User: I have a 66-residue minibinder against the hydrogenase maturation factor HypB from Bacillota. How does it sit?

Target: MKRITIEKDVLKNNNDIAKRNREFLKNNNIFTINLLGSPGAGKTSVLEKIIDNITLNYNMAVIEGDLYTTKDAMRIEKHNIDVLQVNTGGACHLDASMIQKSLNYINTQQLDFLVIENIGNLVCPASYDLSEDIKVLVTSVTEGNDKPLKYPSMFQRPSVVILNKIDMLELTDFDKEEFYKDIYSINRDIKVFEISCRSNEGIKELSDYFINRIKNKKSRQY

Starting design: MKELKEIIESAIKNMESDEELYKVTIDGETFMILVYKELRTGELAYEVYDENGEPVEVEGDVDLTQ

Here is the predicted structure of the unmutated complex.
């Protein structure tokens, strides 16, 4: 006997909670990003490299949605900012309910910048509205050129793509021209930052972009 | 798989928003079906993934009309 179960529109209940969280973050002038990318992309390393630039003048917190040990959260915690690890209970994604609960455990008074470091999976985490202002996708030259063709929806959703590990470009077959052509064919408004956490290339420009977004979020309340 | 095609076509026909995600289990095997409106073209599209997030190809021409 064939057994089929369909959970229709799993995002609907998430979106109601996300709407409430979004109003909270808006009313407190907190710029929020949802940081996406596969485990090999270097999401945590990117965060580590921008923290000191941002925390010079702004208060920052990180929600870590990783099921692996506390290792990623402990790396971020060494930079003296609030870090909350969220146990997803085997889910491949964070959802708005988990974010809602997390907001009770971090100090949101005077918080300027919230980073949600999503689970290192590609499709499932990208679909959930977590009340972020923007989705930021981290990918790397070491992962090859075929990600946009394999995961077109993944490149449709973010406002920003971080192309990491550019110091390794000559050690790979990665074709930047083809990559840009492919991602712009999916999303012509996407903004790309080419960086290396090893060489620090592009880290200042990326940090300055987030700083400007933090400033804009705070000024628009007036 | 024939069941996935039929489920995708039903999801497209009943689509109420620009993006909807379905969790489907067929004989103990779990799939995620994303139906969405392409940003550039406005056309409807789908993507199917297994529980590990790997793409699953659906055989045959899927009817994307509402």
């Amino acid at each position: 006997m064939k057994r089929i179960t369909i959970e229709k529109d799993v995002l609907k209940n998430n979106n109601d909670i996300a709407k409430r969280n979004r109003e909270f973050l808006k009313n407190n002038n907190i710029f929020t990003i949802n940081l996406l990318g596969s485990p090999g992309a270097g999401k945590t390393s990117v965060l580590e490299k921008i923290i000191d630039n941002i925390t010079l003048n702004y208060n920052m917190a990180v929600i870590e949605g990783d099921l692996y040990t506390t290792k990623d959260a402990m790396r971020i915690e060494k930079h003296n900012i609030d870090v909350l690890q969220v146990n997803t209970g085997g889910a491949c994604h964070l959802d708005a309910s988990m974010i809602q609960k997390s907001l009770n455990y971090i100090n949101t008074q005077q918080l300027d910048f919230l980073v949600i470091e999503n689970i290192g999976n590609l499709v499932c985490p990208a679909s959930y509205d977590l009340s972020e202002d923007i989705k930021v996708l981290v990918t790397s030259v070491t992962e090859g050129n075929d990600k946009p063709l394999k995961y077109p929806s993944m490149f449709q959703r973010p406002s920003v793509v971080i192309l990491n590990k550019i110091d390794m470009l000559e050690l790979t077959d990665f074709d930047k021209e083809e990559f840009y052509k492919d991602i712009y064919s999916i999303n012509r408004d996407i903004k790309v930052f080419e960086i290396s956490c090893r060489s620090n290339e592009g880290i200042k420009e990326l940090s300055d972009y987030f700083i400007n977004r933090i400033k804009n979020k705070k000024s628009r309340q007036y | 798989m024939k069941e996935l095609k039929e489920i995708i076509e039903s999801a497209i026909k009943n689509m109420e928003s620009d993006e909807e995600l379905y969790k489907v289990t067929i004989d103990g095997e779990t799939f995620m079906i994303l139906v969405y409106k392409e940003l550039r073209t406005g056309e409807l599209a789908y993507e199917v993934y297994d529980e590990n997030g790997e793409p699953v190809e659906v055989e045959g021409d899927v009817d994307l009309t509402q």

Expert: Its first strand pairs backbone to backbone with the target's N-terminal strand, while its other strands and loops cover the region around target V123, S153 and Q156. All structures and binding effects here are computed, not measured. Each variant is compared with the template, the best design so far.

User: Binder L21 rests on target V10, L11 and Y128, and Y36 on target S153 and Q156. Could L21M with Y36F weaken the interaction?

Expert: Unlikely; predicted binding stays similar, so the template stands. M21 keeps leucine's contacts, and F36 loses only Q156, suggesting the hydroxyl is dispensable.

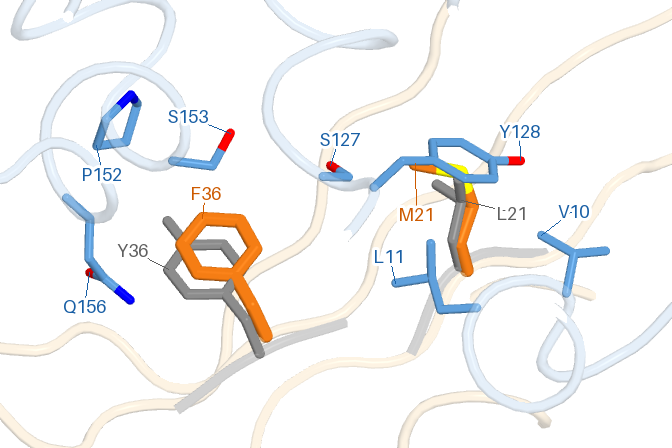
L21M and Y36F near target V10, L11, Y128 and S153, with old side chains gray, new ones orange and target residues blue. Dashes in these pictures mark polar contacts in a single prediction; the description keeps to bonds found in a majority of the models.

User: E3 forms a salt bridge with target K2, and N52 grazes target N121. Do E3D and N52Y undermine the template?

Expert: No, the variant keeps pace in the predictions. The shorter acid still reaches K2, and Y52 remains peripheral.

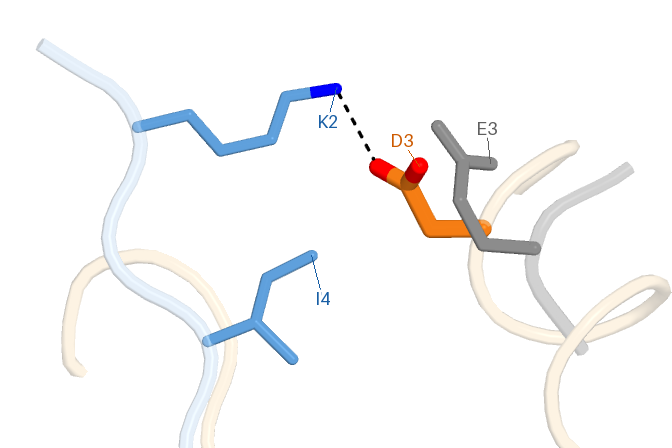
E3D beside target K2 and I4.

User: G53 brushes target N121 and Y151, and E54 target K150 and Y151. Is G53N with E54R tighter or looser?

Expert: Neither, as modelled. N53 hydrogen-bonds to N121, but R54 finds no stable partner and binder R40 loses its bond to target S185.

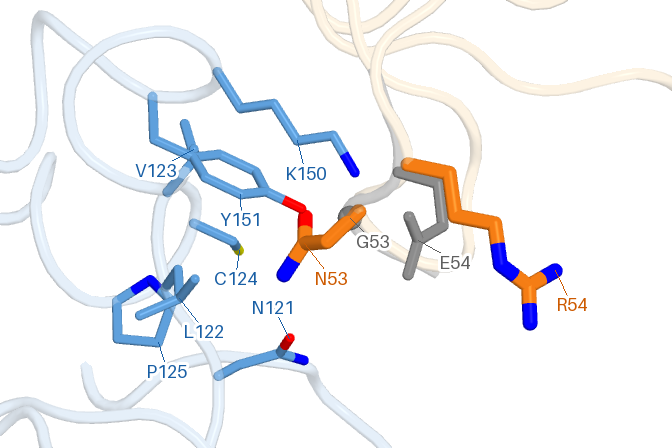
G53N and E54R near target N121, K150 and Y151.

User: E3 pairs with target K2, E19 with target R157, and K23 lies against target E7. What happens with E3D, E19D and K23R?

Expert: Predicted binding is roughly unchanged. Both salt bridges survive and R23 adds one to E7, perhaps offset by D19 losing contact with target L11.

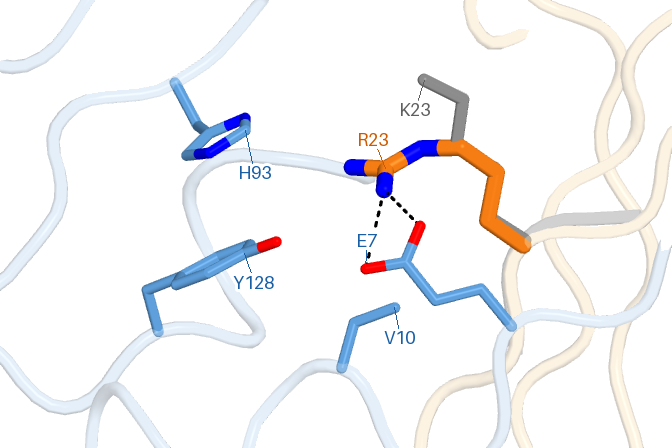
K23R near target E7 and V10.

User: I26 touches target I4, and D27 hydrogen-bonds to target R3's backbone. I26D with D27Q: keep, cut or indifferent?

Expert: Indifferent; computed binding is flat. D26 still meets I4 while Q27 all but lets go, so this end of the strand seems forgiving.

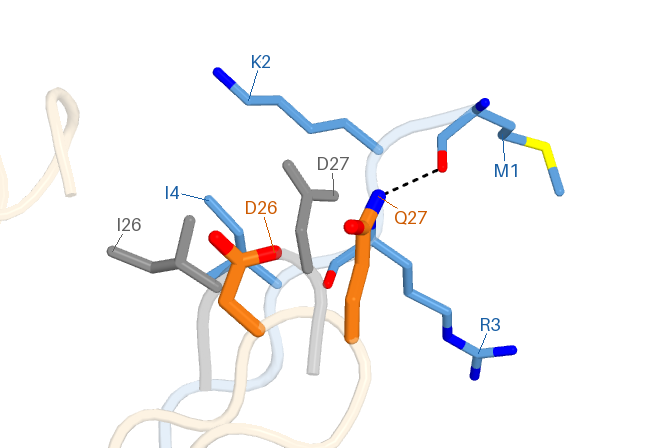
I26D and D27Q beside target M1, K2, R3 and I4.

User: E19 pairs with target R157, E47 hydrogen-bonds to target S153, and E54 skims target Y151. Could E19M, E47G and E54P weaken things?

Expert: Unlikely; binding is expected to stay similar. G47 loses its contacts and P54 hardly touches, but M19 lies across target L11, S127 and R157, which may compensate.

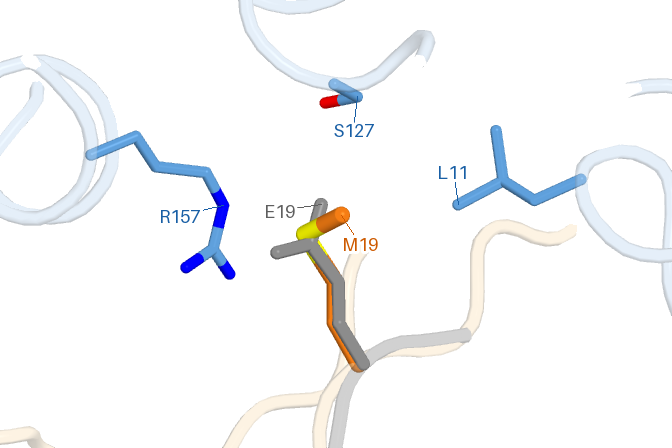
E19M among target L11, S127 and R157.

User: Y22 sits on target K8, L39 on target Q156 and N187, and R40 bonds to target S185's backbone. Do Y22H, L39Y and R40K undermine that?

Expert: No, predicted binding holds level. H22 gains a hydrogen bond to target D9, possibly balancing the backbone bonds lost at Q156 and S185.

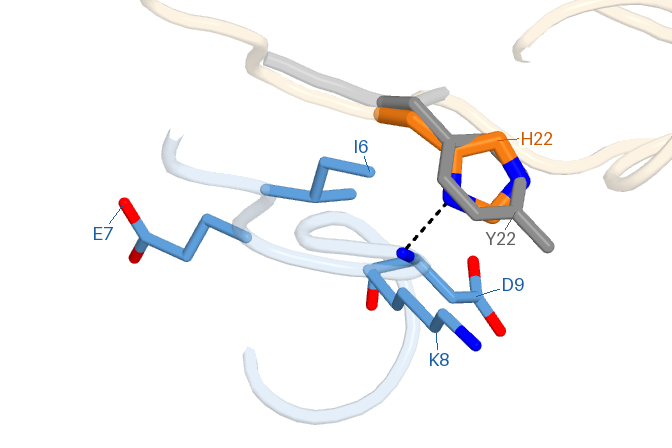
Y22H beside target K8 and D9.

User: K37's backbone bonds to target Q156, E47 bonds to target S153, and Y49 covers target V123 and Y151. Is K37S with E47Y and Y49V tighter or looser?

Expert: Looser, by prediction, so it is dropped. The variant has no reliable placement on the target, leaving no contacts to explain why.

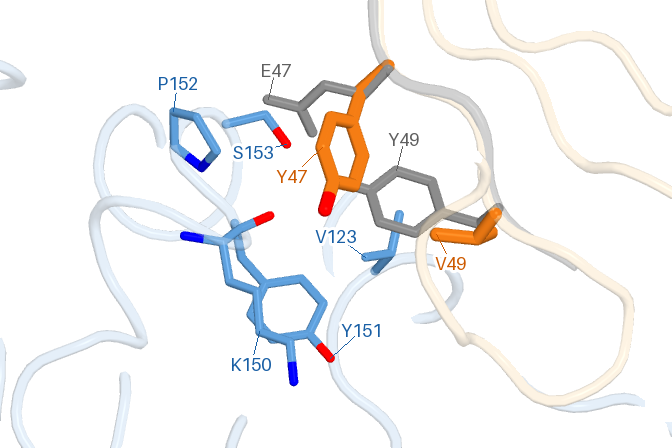
E47Y and Y49V laid onto the template's pose, near target V123, Y151 and S153.

User: L21 nestles against target V10, L11 and Y128, D27 bonds to target R3, and Y36 touches target S153 and Q156. What happens with L21F, D27S and Y36D?

Expert: Predicted binding gets much weaker, and the docking becomes uncertain. A rigid ring may crowd position 21, or a charge may be costly to bury at 36, but neither is isolated.

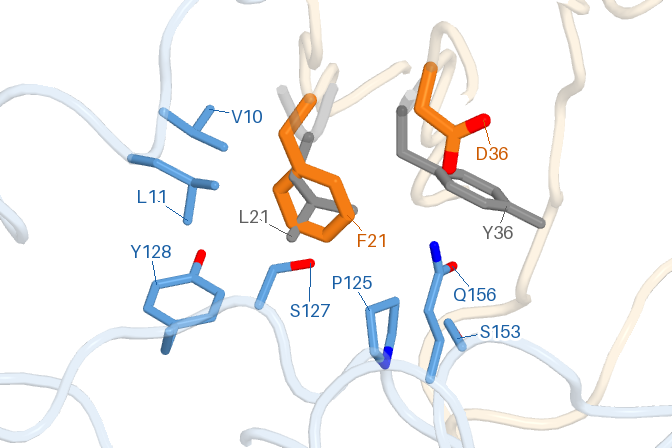
L21F and Y36D near target V10, L11, Y128, S153 and Q156.

User: E3 pairs with target K2, and L21 meets target V10 and L11. Your call on E3K with L21N?

Expert: Cut; predicted binding worsens, with no trustworthy pose. Plausibly K3 repels K2, or polar N21 suits its greasy neighbours poorly.

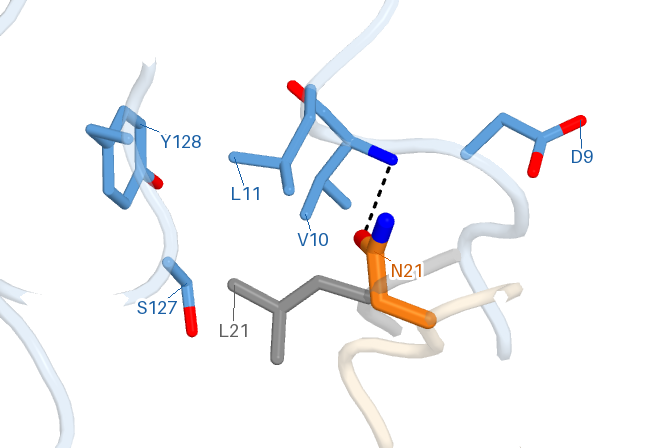
L21N near target V10, L11 and Y128.

User: T25 pairs with target T5 through the backbone, and Y49 covers target V123 and Y151. Could T25Y with Y49F weaken the interaction?

Expert: Unlikely; it should stay similar in the model. Y25 keeps the pairing and leans on target T5 and E7. F49 retains both contacts, apparently needing no hydroxyl.

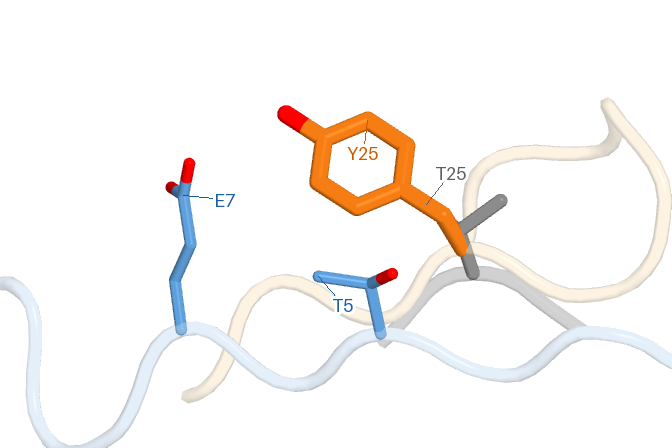
T25Y beside target T5 and E7.

User: E19 pairs with target R157, and R40 bonds to target S185. Do E19L and R40Q undermine the template?

Expert: No, computed binding keeps pace. L19 trades the salt bridge for packing on target S127 and R157, while Q40 hydrogen-bonds to target I186 and R188, seemingly an even exchange.

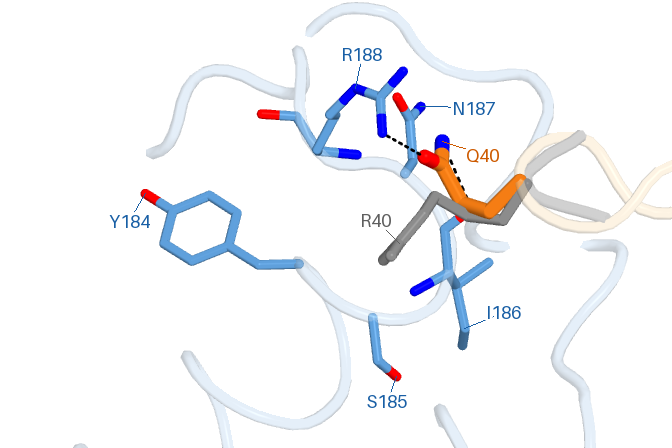
R40Q near target S185, I186 and R188.

User: From those same contacts with target R157 and S185, is E19W with R40I tighter or looser?

Expert: Tighter, by prediction, and this becomes the template. W19 hydrogen-bonds to target S127 and spreads over target S153, Q156 and R157. I40 settles against target S185, I186 and R188. Broader packing probably helps, though the two share the credit.

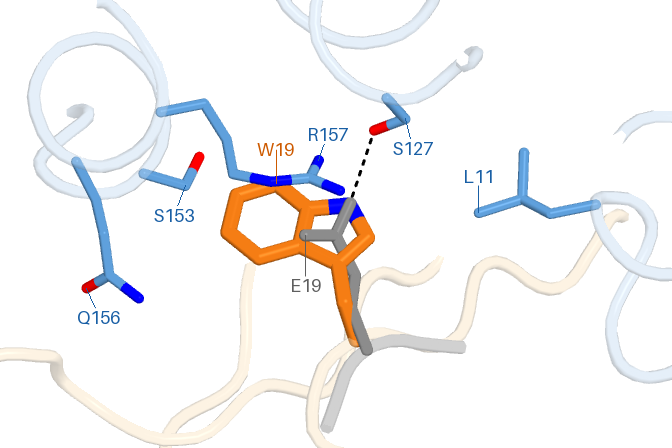
E19W among target S127, S153, Q156 and R157.

User: E3 pairs with target K2, and L34 lightly touches target V123, S127 and S153. What happens with E3D and L34A?

Expert: Predicted binding gets weaker, so the template stays. D3 keeps its salt bridge, but A34 loses touch, as does binder M32 with target C124. Since E3D was tolerated before, I suspect L34 supports the surrounding packing.

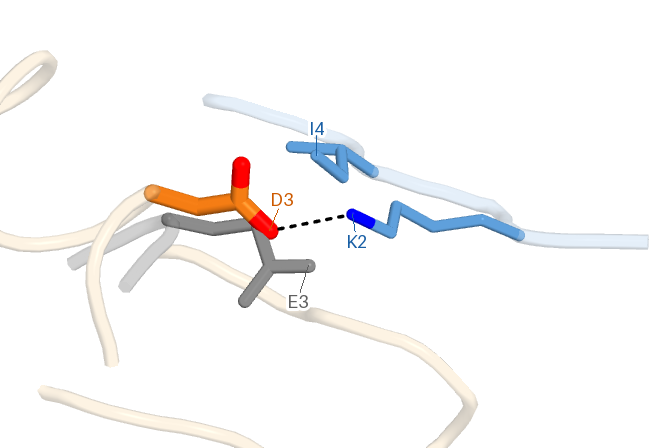
E3D beside target K2 and I4.

User: L21 touches target V10 and L11, E38 grazes target Q156, and Y49 covers target V123 and Y151. Your call on L21M, E38M and Y49V?

Expert: Keep; predicted binding improves, making this the template. M21 also reaches target C124 and Y128, M38 lies on target P152, and V49 holds only V123. L21M earlier brought no gain alongside Y36F, so the new nonpolar contact at 38 may matter, but it is never tested alone.

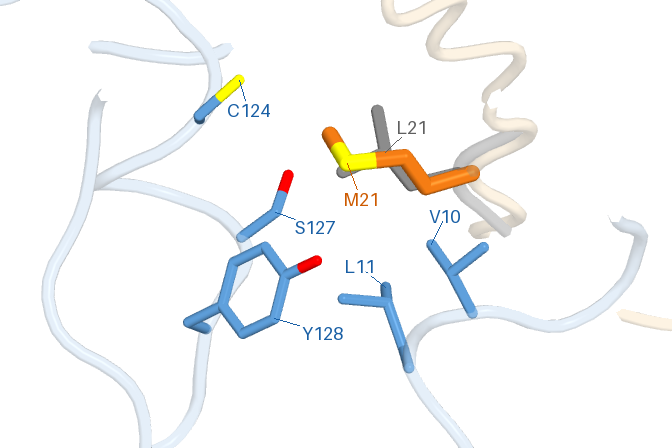
L21M among target V10, L11, C124 and Y128.

User: K23 pairs with target E7, D27 with target R3, and L39 touches target Q156 and N187. Could K23Y, D27E and L39D weaken the interaction?

Expert: Yes, the prediction is weaker, so none carries forward. Y23 hydrogen-bonds to target H93 and Y128, E27 keeps its contacts, and D39 bonds to Q156. However, contact is lost between D39 and N187, M21 and Y128, and W19 and Q156, which may outweigh the new bonds.

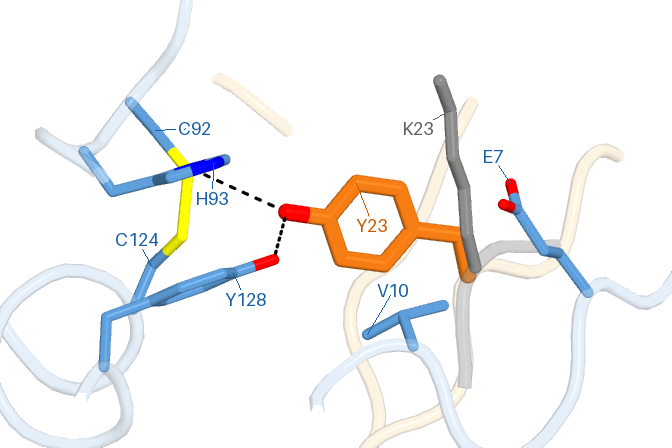
K23Y near target E7, V10, H93 and Y128.

User: I7 touches target I6, W19 spans target S127 to R157, and M38 meets target P152. Do I7L, W19D and M38F undermine that?

Expert: Yes, predicted binding falls, and the template stays. L7 and F38 keep their partners, but D19 has only a salt bridge to R157. The lost coverage is the likeliest cause.

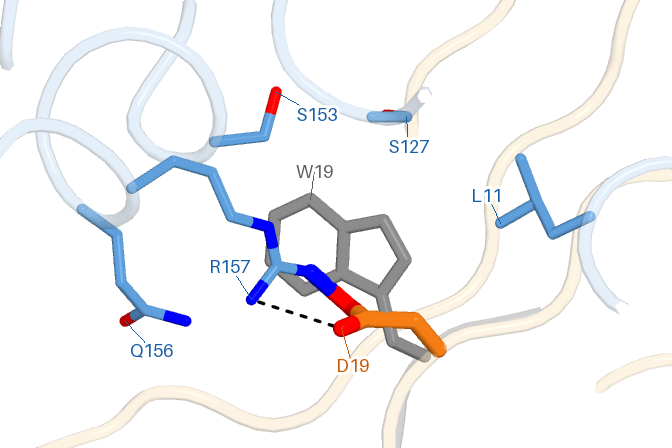
W19D near target S127, S153, Q156 and R157.

User: W19 bonds to target S127, V24 touches target I6, and E47 bonds to target S153. Is W19Q with V24I and E47H tighter or looser?

Expert: Neither; modelled binding is about equal. Q19 packs against and hydrogen-bonds to target S127 and R157, I24 keeps I6, and H47 still bonds to S153. Position 19 apparently need not be aromatic.

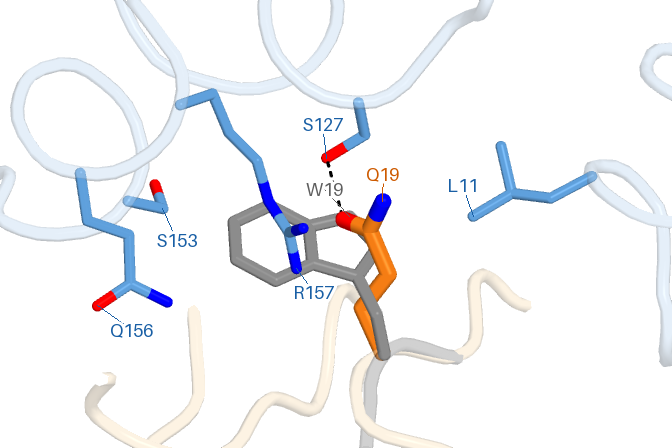
W19Q near target L11, S127 and R157.

User: Which design comes out best, and what does this target want?

Expert: The best carries E19W, L21M, E38M, R40I and Y49V, and is predicted to bind far better than the start, with a confident interface.

Final design: MKELKEIIESAIKNMESDWEMYKVTIDGETFMILVYKMLITGELAYEVVDENGEPVEVEGDVDLTQ

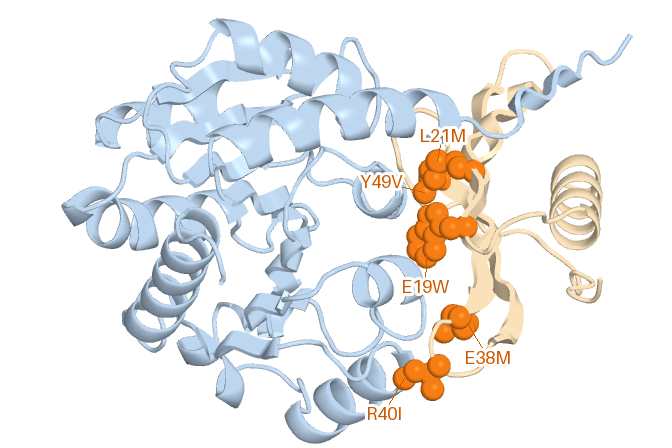
The final complex, with the target pale blue, the binder pale orange and the changed side chains as orange spheres.

The predictions favor backbone pairing from binder positions 21 to 25 along the target's N-terminal strand, surrounded by close packing. Position 19 suits tryptophan, or perhaps glutamine, packing and bonding at target S127. Position 21 suits methionine or leucine against target V10 and L11. The best design also has nonpolar side chains at 38, 40 and 49, facing target P152, I186 and V123, and retains an acid at 3, leucine at 34 and an aromatic at 36.

They disfavor variants with phenylalanine or asparagine at 21, lysine at 3, alanine at 34, or aspartate replacing W19, Y36 or L39, though each came with other substitutions. Extra hydrogen bonds or salt bridges at the edges bring no predicted gain.